Reshaping a nanobody against ribosomal protein bS6

The target was bS6, a protein of the small ribosomal subunit, from Alphaproteobacteria. Its site was a face of beta strands with neighbouring loops, mixing hydrophobic and charged side chains.

Target sequence: MSNFELVCIYKAELNKQIQNKINENVEKSINEKGGKIIDKEIWGLKDLSYPINKSKKGFYIFFQIDIDSRELAKLNNALNLEENIIRHMAIKVEKHETLPTIMAEQKTN

Starting nanobody: QVQLQESGGGLVQAGGSLRLSCAASGNLSGILLVGWYRQAPGKEREFVAAILLDGIANYADSVKGRFTISRDNAKNTVYLQMNSLKPEDTAVYYCASTSTPYWGQGTQVTVSS

Predicted starting complex, target first:
């Protein structure tokens, strides 16, 4: 088990119900691989510095997860199959800091 | 344990330019996101810009088109290029990351009319 920070960027213009469904699927995929979601934080809709899939906006969400490093490649593959996730990246960290992060100027309701 | 240090602030006339630096004490490639924030007297700290590890960035509406965030992995430094500065941009500017929960002392930017 290692600690990872995961950022996902969803397609802009998704309603909250669809966003929540994607969040549930991401969390399910992590749990199915023996991982745990420690916390999450919505960063919200952002203008992108360059277009991704012709979109100039993306909806950012941040996850703090614990998962076996050997399972990370499988998680990345699962995230690649989700059509509404236009970008994702994970990086190993030494420990999870207590939220909020510097990106959370507003609390999640 | 990565530390971030702000520099490059100063006094500049409206319409001028300034480049801020955020130097990392460790390997910048191990940090998912670095952001710039600012706090003006009597106001709360506000988001300015952030850059992800892969180079994608985002900006507050108030600085979009005028400020550019970038990273130089060889120098372990993130930059904020500030153009077309306005008096409203006067603030202490801070850099921080998702893995550094502490605010530094910041760097003062003062834009005179």
């Amino acid at each position: 088990m290692s600690n990872f920070e995961l950022v996902c960027i969803y397609k802009a213009e998704l309603n909250k119900q669809i966003q929540n469904k994607i969040n549930e699927n991401v969390e399910k995929s992590i749990n199915e691989k023996g991982g745990k979601i420690i916390d999450k934080e919505i960063w919200g809709l952002k203008d992108l510095s360059y277009p991704i899939n012709k979109s100039k906006k993306g909806f950012y969400i941040f996850f703090q997860i614990d998962i076996d490093s050997r399972e990370l490649a499988k998680l990345n593959n699962a995230l690649n199959l989700e059509e509404n996730i236009i970008r994702h990246m994970a990086i190993k960290v030494e420990k999870h800091e207590t939220l909020p992060t510097i990106m959370a100027e507003q609390k999640t309701n | 344990q990565v530390q971030l240090q702000e520099s490059g602030g100063g006094l500049v006339q409206a319409g001028g330019s300034l480049r801020l630096s955020c130097a990392a004490s460790g390997n910048l490639s191990g940090i998912l996101l670095v952001g710039w924030y600012r706090q003006a007297p009597g106001k709360e700290r506000e988001f300015v810009a952030a850059i992800l590890l892969d180079g994608i960035a985002n900006y507050a509406d108030s600085v979009k088109g005028r400020f550019t965030i970038s990273r130089d992995n060889a120098k372990n430094t993130v930059y904020l290029q500030m153009n077309s500065l306005k008096p409203e941009d006067t603030a202490v500017y801070y850099c921080a990351s998702t893995s550094t929960p502490y605010w530094g002392q910041g760097t003062q930017v003062t834009v005179s009319s």

Numbering runs sequentially along each chain, without an antibody scheme. All structures here were modelled, and every binding outcome was computed, not measured. Each design was compared with the parent sequence, meaning the best so far, and every change refers to the nanobody.

The first design was A50L/S99D. A50 in CDR2 lay against target M103, and S99 in CDR3 grazed target E5 and E97. The way I see it, the pair was a predicted loss for binding, so the parent stayed. L50 also reached target K46, but D99 put a negative charge near E5. Repulsion was plausible, though neither change was tried alone.

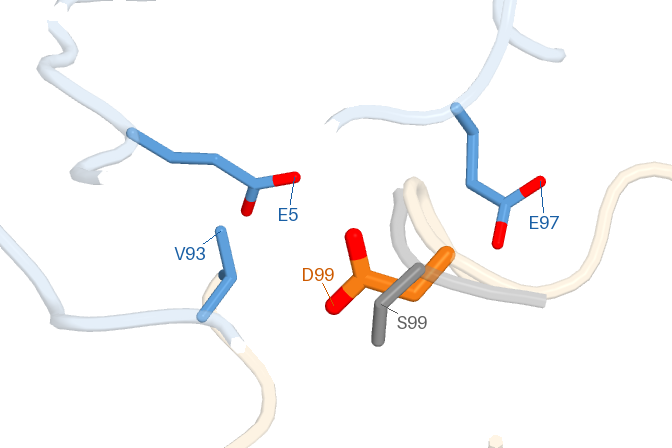
S99D near target E5, V93 and E97, with the old side chain gray, the new one orange and target residues blue. Here and below, any dashes link polar atoms that lie close in one sampled model; the text goes by what most predictions agree on, which may be fewer bonds.

Next came G35Y/I56L. G35 in CDR1 hardly reached target I102, while I56 in CDR2 rested on target L48, Y50 and I52. Predicted engagement of the target intensified greatly, and this became the parent sequence. Y35 covered I102 and M103 of the target, and L56 kept L48 and Y50. The ring may have filled space that glycine left empty, though this pair could not settle the credit.

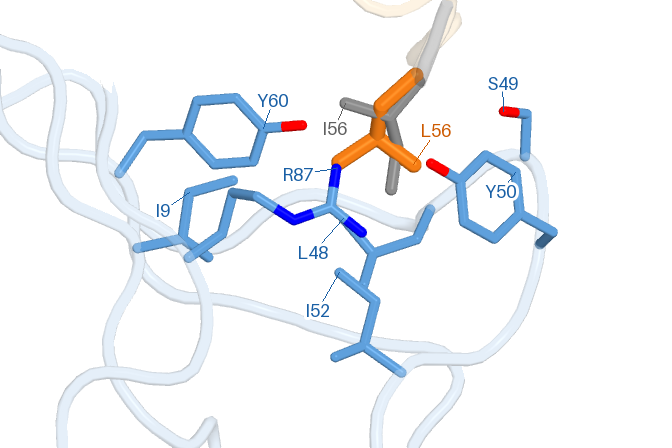
I56L beside target L48, Y50 and I52.

N58W replaced a CDR2 asparagine that leaned on target K46. Predicted affinity improved, and the change was carried forward. W58 kept K46 and added target W43, Y60 and M103, probably because its broad ring could span aromatic and aliphatic surface beyond asparagine's reach. Nanobody S99 also gained a backbone hydrogen bond to target E5.

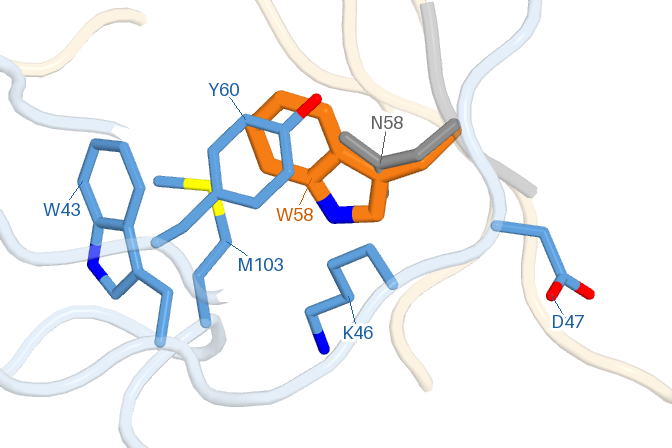
N58W among target W43, K46, Y60 and M103.

Y35G removed the ring lying over target I102 and M103. Following this change, the complex showed severely impaired binding in the model, and Y35 stayed. Glycine only brushed I102, and nanobody W58 lost target W43. This isolated the tyrosine's value and suggested that it had driven much of the earlier gain from G35Y/I56L.

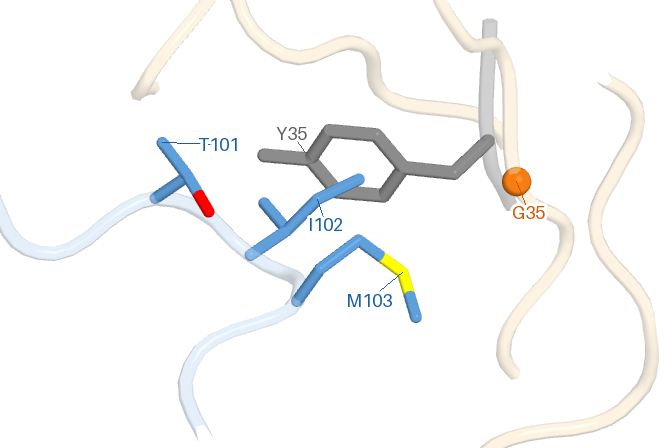
Y35G beside target T101, I102 and M103.

In I31M/L32S/A57I, the old I31 skimmed target I91, L32 nestled against target E5, V7, M89 and I91, and A57 hydrogen-bonded through its backbone to target S49. I read the result as a large predicted loss, and the parent stood. The model could not place this nanobody reliably, so there were no contacts to interpret. Putting a small polar serine on a mostly greasy patch was one possible cause.

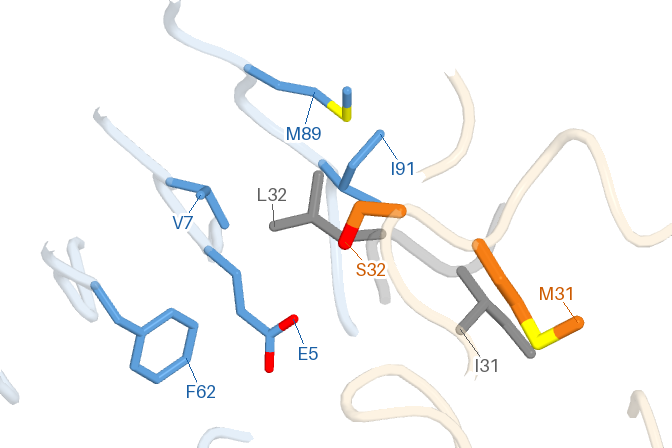
L32S and I31M near target V7, M89 and I91.

L32F/L53I changed that same leucine, along with L53, which lightly touched target I91. Modelled engagement waned sharply, and both changes were dropped. The new residues kept the old partners, although nanobody L52 lost target V7 and S99 lost its bond to target E5. The bulkier phenylalanine may have shifted the fit, but the contacts left so large a drop mostly unexplained.

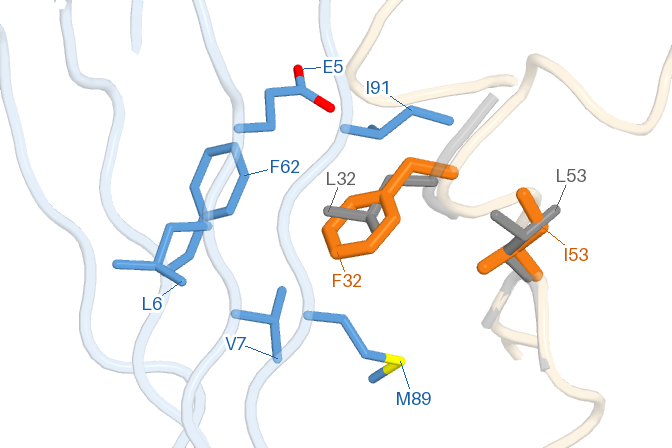
L32F and L53I near target E5, V7, M89 and I91.

S29I/L32N/L56I altered S29, at the fringe of target I91, L32 on the patch around target V7 and M89, and L56 on target L48 and Y50. Expected affinity was greatly reduced, leaving the parent in place. N32 retained only I91, I29 stayed peripheral, and I56 traded target L48 for I52. I suspected the polar amide at 32, which gave up most of leucine's packing, though it had company.

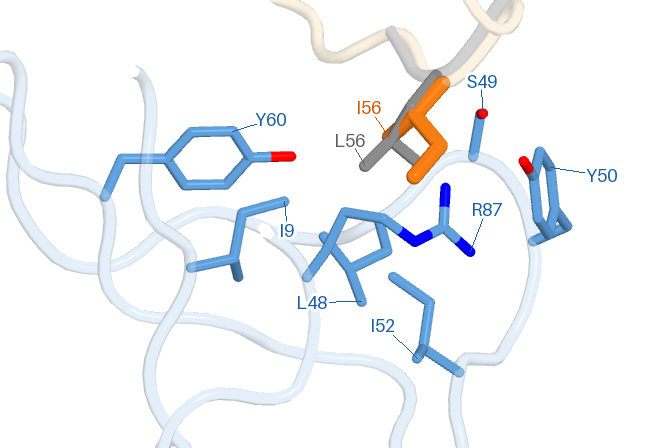
L56I beside target L48, Y50 and I52.

T98S/T100V/P101Y focused on CDR3. T98 hydrogen-bonded to target E5 and sat against target W43 and F62, while T100 grazed target E97 and P101 rested on it. Following these changes, predicted binding was badly impaired, and none was kept. S98 held E5 and F62 but lost W43, and the other positions gained no partners. Losing threonine's methyl or proline's rigidity could have contributed.

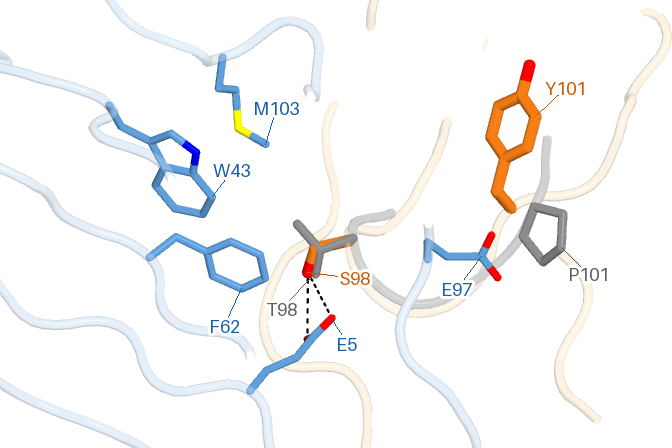
T98S and P101Y near target E5, W43, F62 and E97.

A57N changed the alanine whose backbone bonded to target S49. To my eye this was a non-event for predicted binding, and the parent was retained. N57 lost the backbone-to-backbone bond but kept another backbone hydrogen bond to S49. With the contact made by the main chain, the new side chain apparently had little to add.

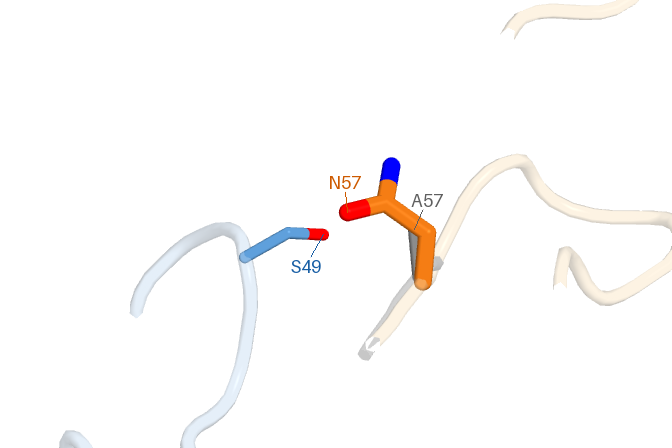
A57N beside target S49.

For G30L/L33I/L56M, G30 had skimmed target I91 and K92, L33 had touched target W43 and M103, and L56 had covered target L48 and Y50. Computed engagement intensified, making this the parent sequence. I33 added target V7 and F62, M56 added target S49 and I52, and L30 remained marginal. Branched isoleucine may have fitted the strand face better, and flexible methionine the loop, but their contributions were not separated.

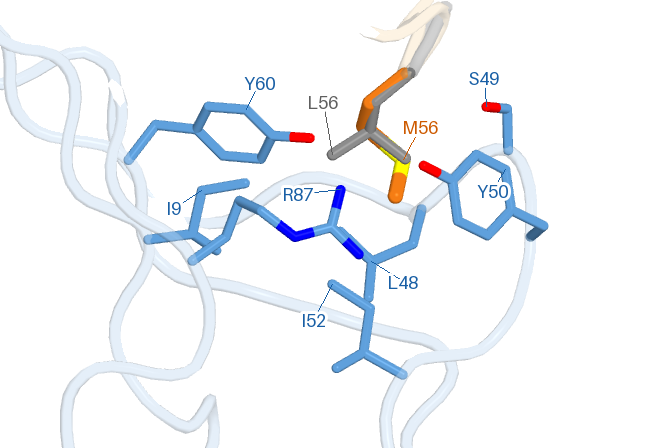
L56M beside target L48, S49, Y50 and I52.

Y35F/L52R changed the tyrosine over target I102 and M103 and the CDR2 leucine against target V7 and M89. Predicted affinity fell steeply, and the parent stayed. No trustworthy binding arrangement emerged. A long, charged arginine on hydrophobic surface seemed the likelier problem, although a role for tyrosine's hydroxyl could not be excluded.

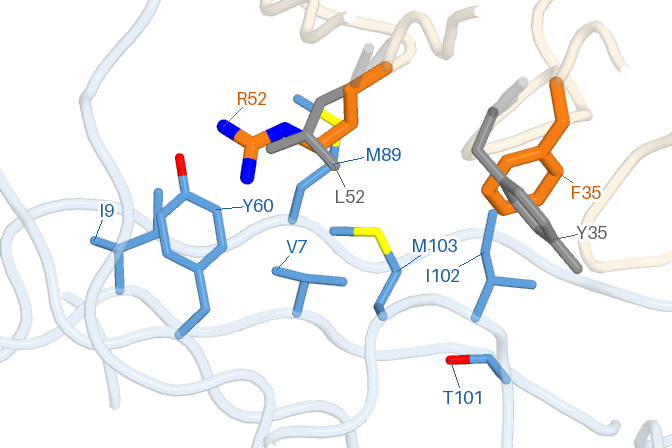
L52R and Y35F near target V7, M89, I102 and M103.

I33Y/A57Q/T98N replaced I33, which met target V7, W43, F62 and M103, A57, bonded to target S49, and T98, which contacted target E5, W43 and F62. Afterwards the modelled complex showed much weaker binding, so the design was set aside. Y33 lost V7 and F62, Q57 hardly reached S49, and N98 kept only its bond to E5. The larger side chains probably fitted less closely, with no single culprit established.

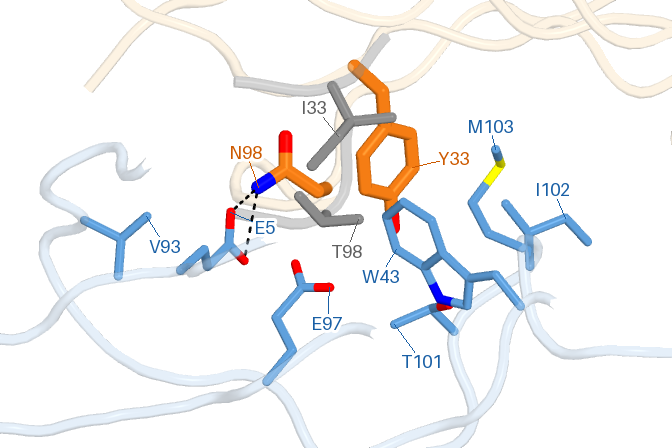
I33Y and T98N near target E5, W43 and M103.

S29D/Y35S/L52I involved S29 at the edge of target I91, Y35 over target I102 and M103, and L52 on target V7 and M89. As I see it, this was a heavy predicted loss, and the parent held. D29 stayed peripheral, S35 barely reached the tyrosine's partners, and nanobody I52 kept only M89. Nanobody I33 also lost target V7 and F62. The result fitted a need for bulk at 35, though the other changes may have added to it.

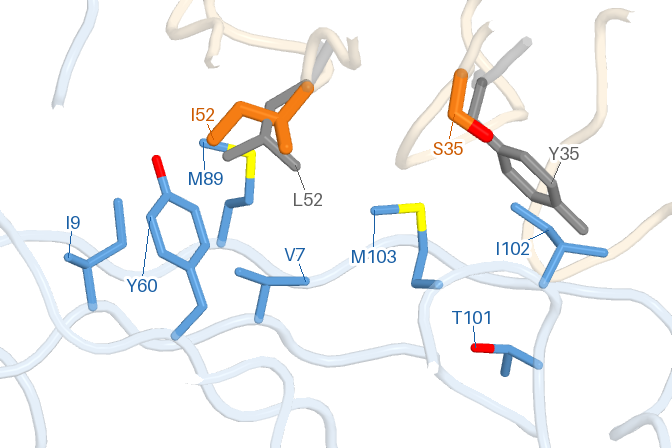
L52I and Y35S near target V7, M89, I102 and M103.

L30T/L52Y/M56Q swapped L30, which brushed target I91 and K92, L52 on target V7 and M89, and M56, lying along target L48, S49, Y50 and I52. Predicted engagement waned greatly, and the changes were discarded. T30 remained marginal, Y52 traded V7 for target Y60, and Q56 lost target I52 while hydrogen-bonding to S49 and the Y50 backbone. Those bonds may not have repaid the lost packing and the cost of taking polar groups out of water.

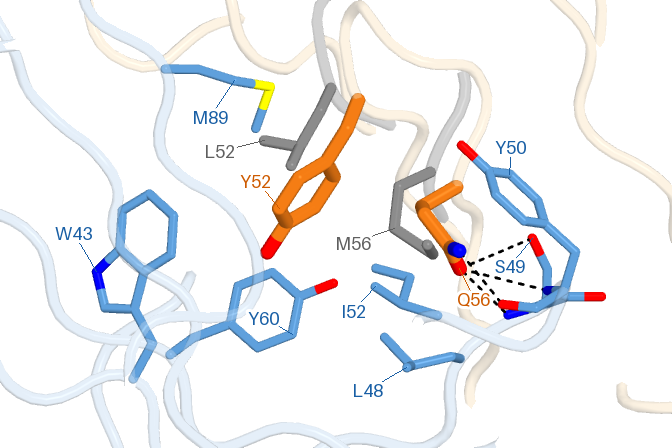
M56Q and L52Y near target L48, S49, Y50, Y60 and M89.

In S29K/Y35A/S99G, S29 had grazed target I91, Y35 had covered target I102 and M103, and S99 had touched target V93 and bonded through its backbone to target E5. Computed affinity was far lower, so the parent remained. K29 gained nothing, A35 made only faint contact, and G99 merely brushed target E97. Nanobody I33 again lost target V7 and F62, hinting that the ring at 35 also supported its neighbours.

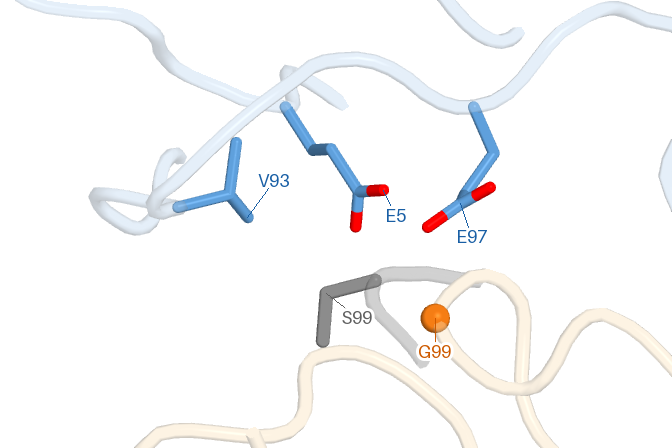
S99G near target E5, V93 and E97.

T98Q lengthened the residue that bonded to target E5 and touched target W43 and F62. Following it, predicted binding was impaired, and threonine stayed. Q98 kept F62 and reached target T101 but lost E5 and W43, and nanobody S99 also lost its bond to E5. Glutamine was probably too long to provide threonine's close combination of hydrogen bonding and packing.

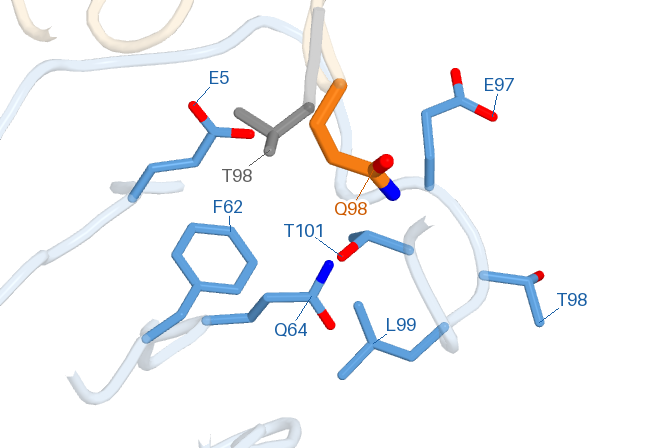
T98Q near target E5, F62 and T101.

The best design overall carried G30L/L33I/G35Y/I56M/N58W relative to the start. It was predicted to bind far better, with a confidently modelled interface.

Final nanobody: QVQLQESGGGLVQAGGSLRLSCAASGNLSLILIVYWYRQAPGKEREFVAAILLDGMAWYADSVKGRFTISRDNAKNTVYLQMNSLKPEDTAVYYCASTSTPYWGQGTQVTVSS

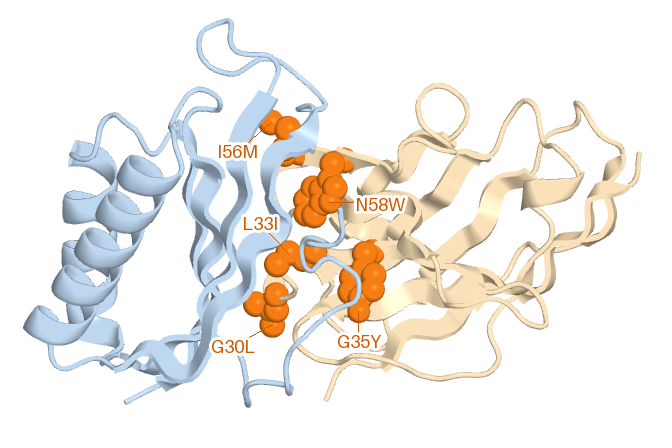
The final complex, with the target pale blue, the nanobody pale orange and side chains that differ from the start as orange spheres.

The predictions favored large aromatics at nanobody positions 35 and 58, and these had the clearest evidence: tyrosine over target I102 and M103, and tryptophan across target W43, K46, Y60 and M103. They also favored aliphatic L32, I33 and L52 on the strand face around target V7, F62, M89 and I91, and M56 along the target's L48 to I52 loop, although those preferences came from combined changes.

Among polar contacts, the models favored compact T98 at target E5, with S99 beside it. The best design also kept the A57 backbone bonds to target S49 and salt bridges from nanobody D54 to target R87 and K64 to target D47, though the bridges were never tested by substitution.

The predictions argued against a small residue at 35 or glutamine at 98. More tentatively, they disfavored polar, charged or aromatic replacements on the strand face, and an acid near target E5. Extra hydrogen bonds did not rescue a design that gave up hydrophobic fit.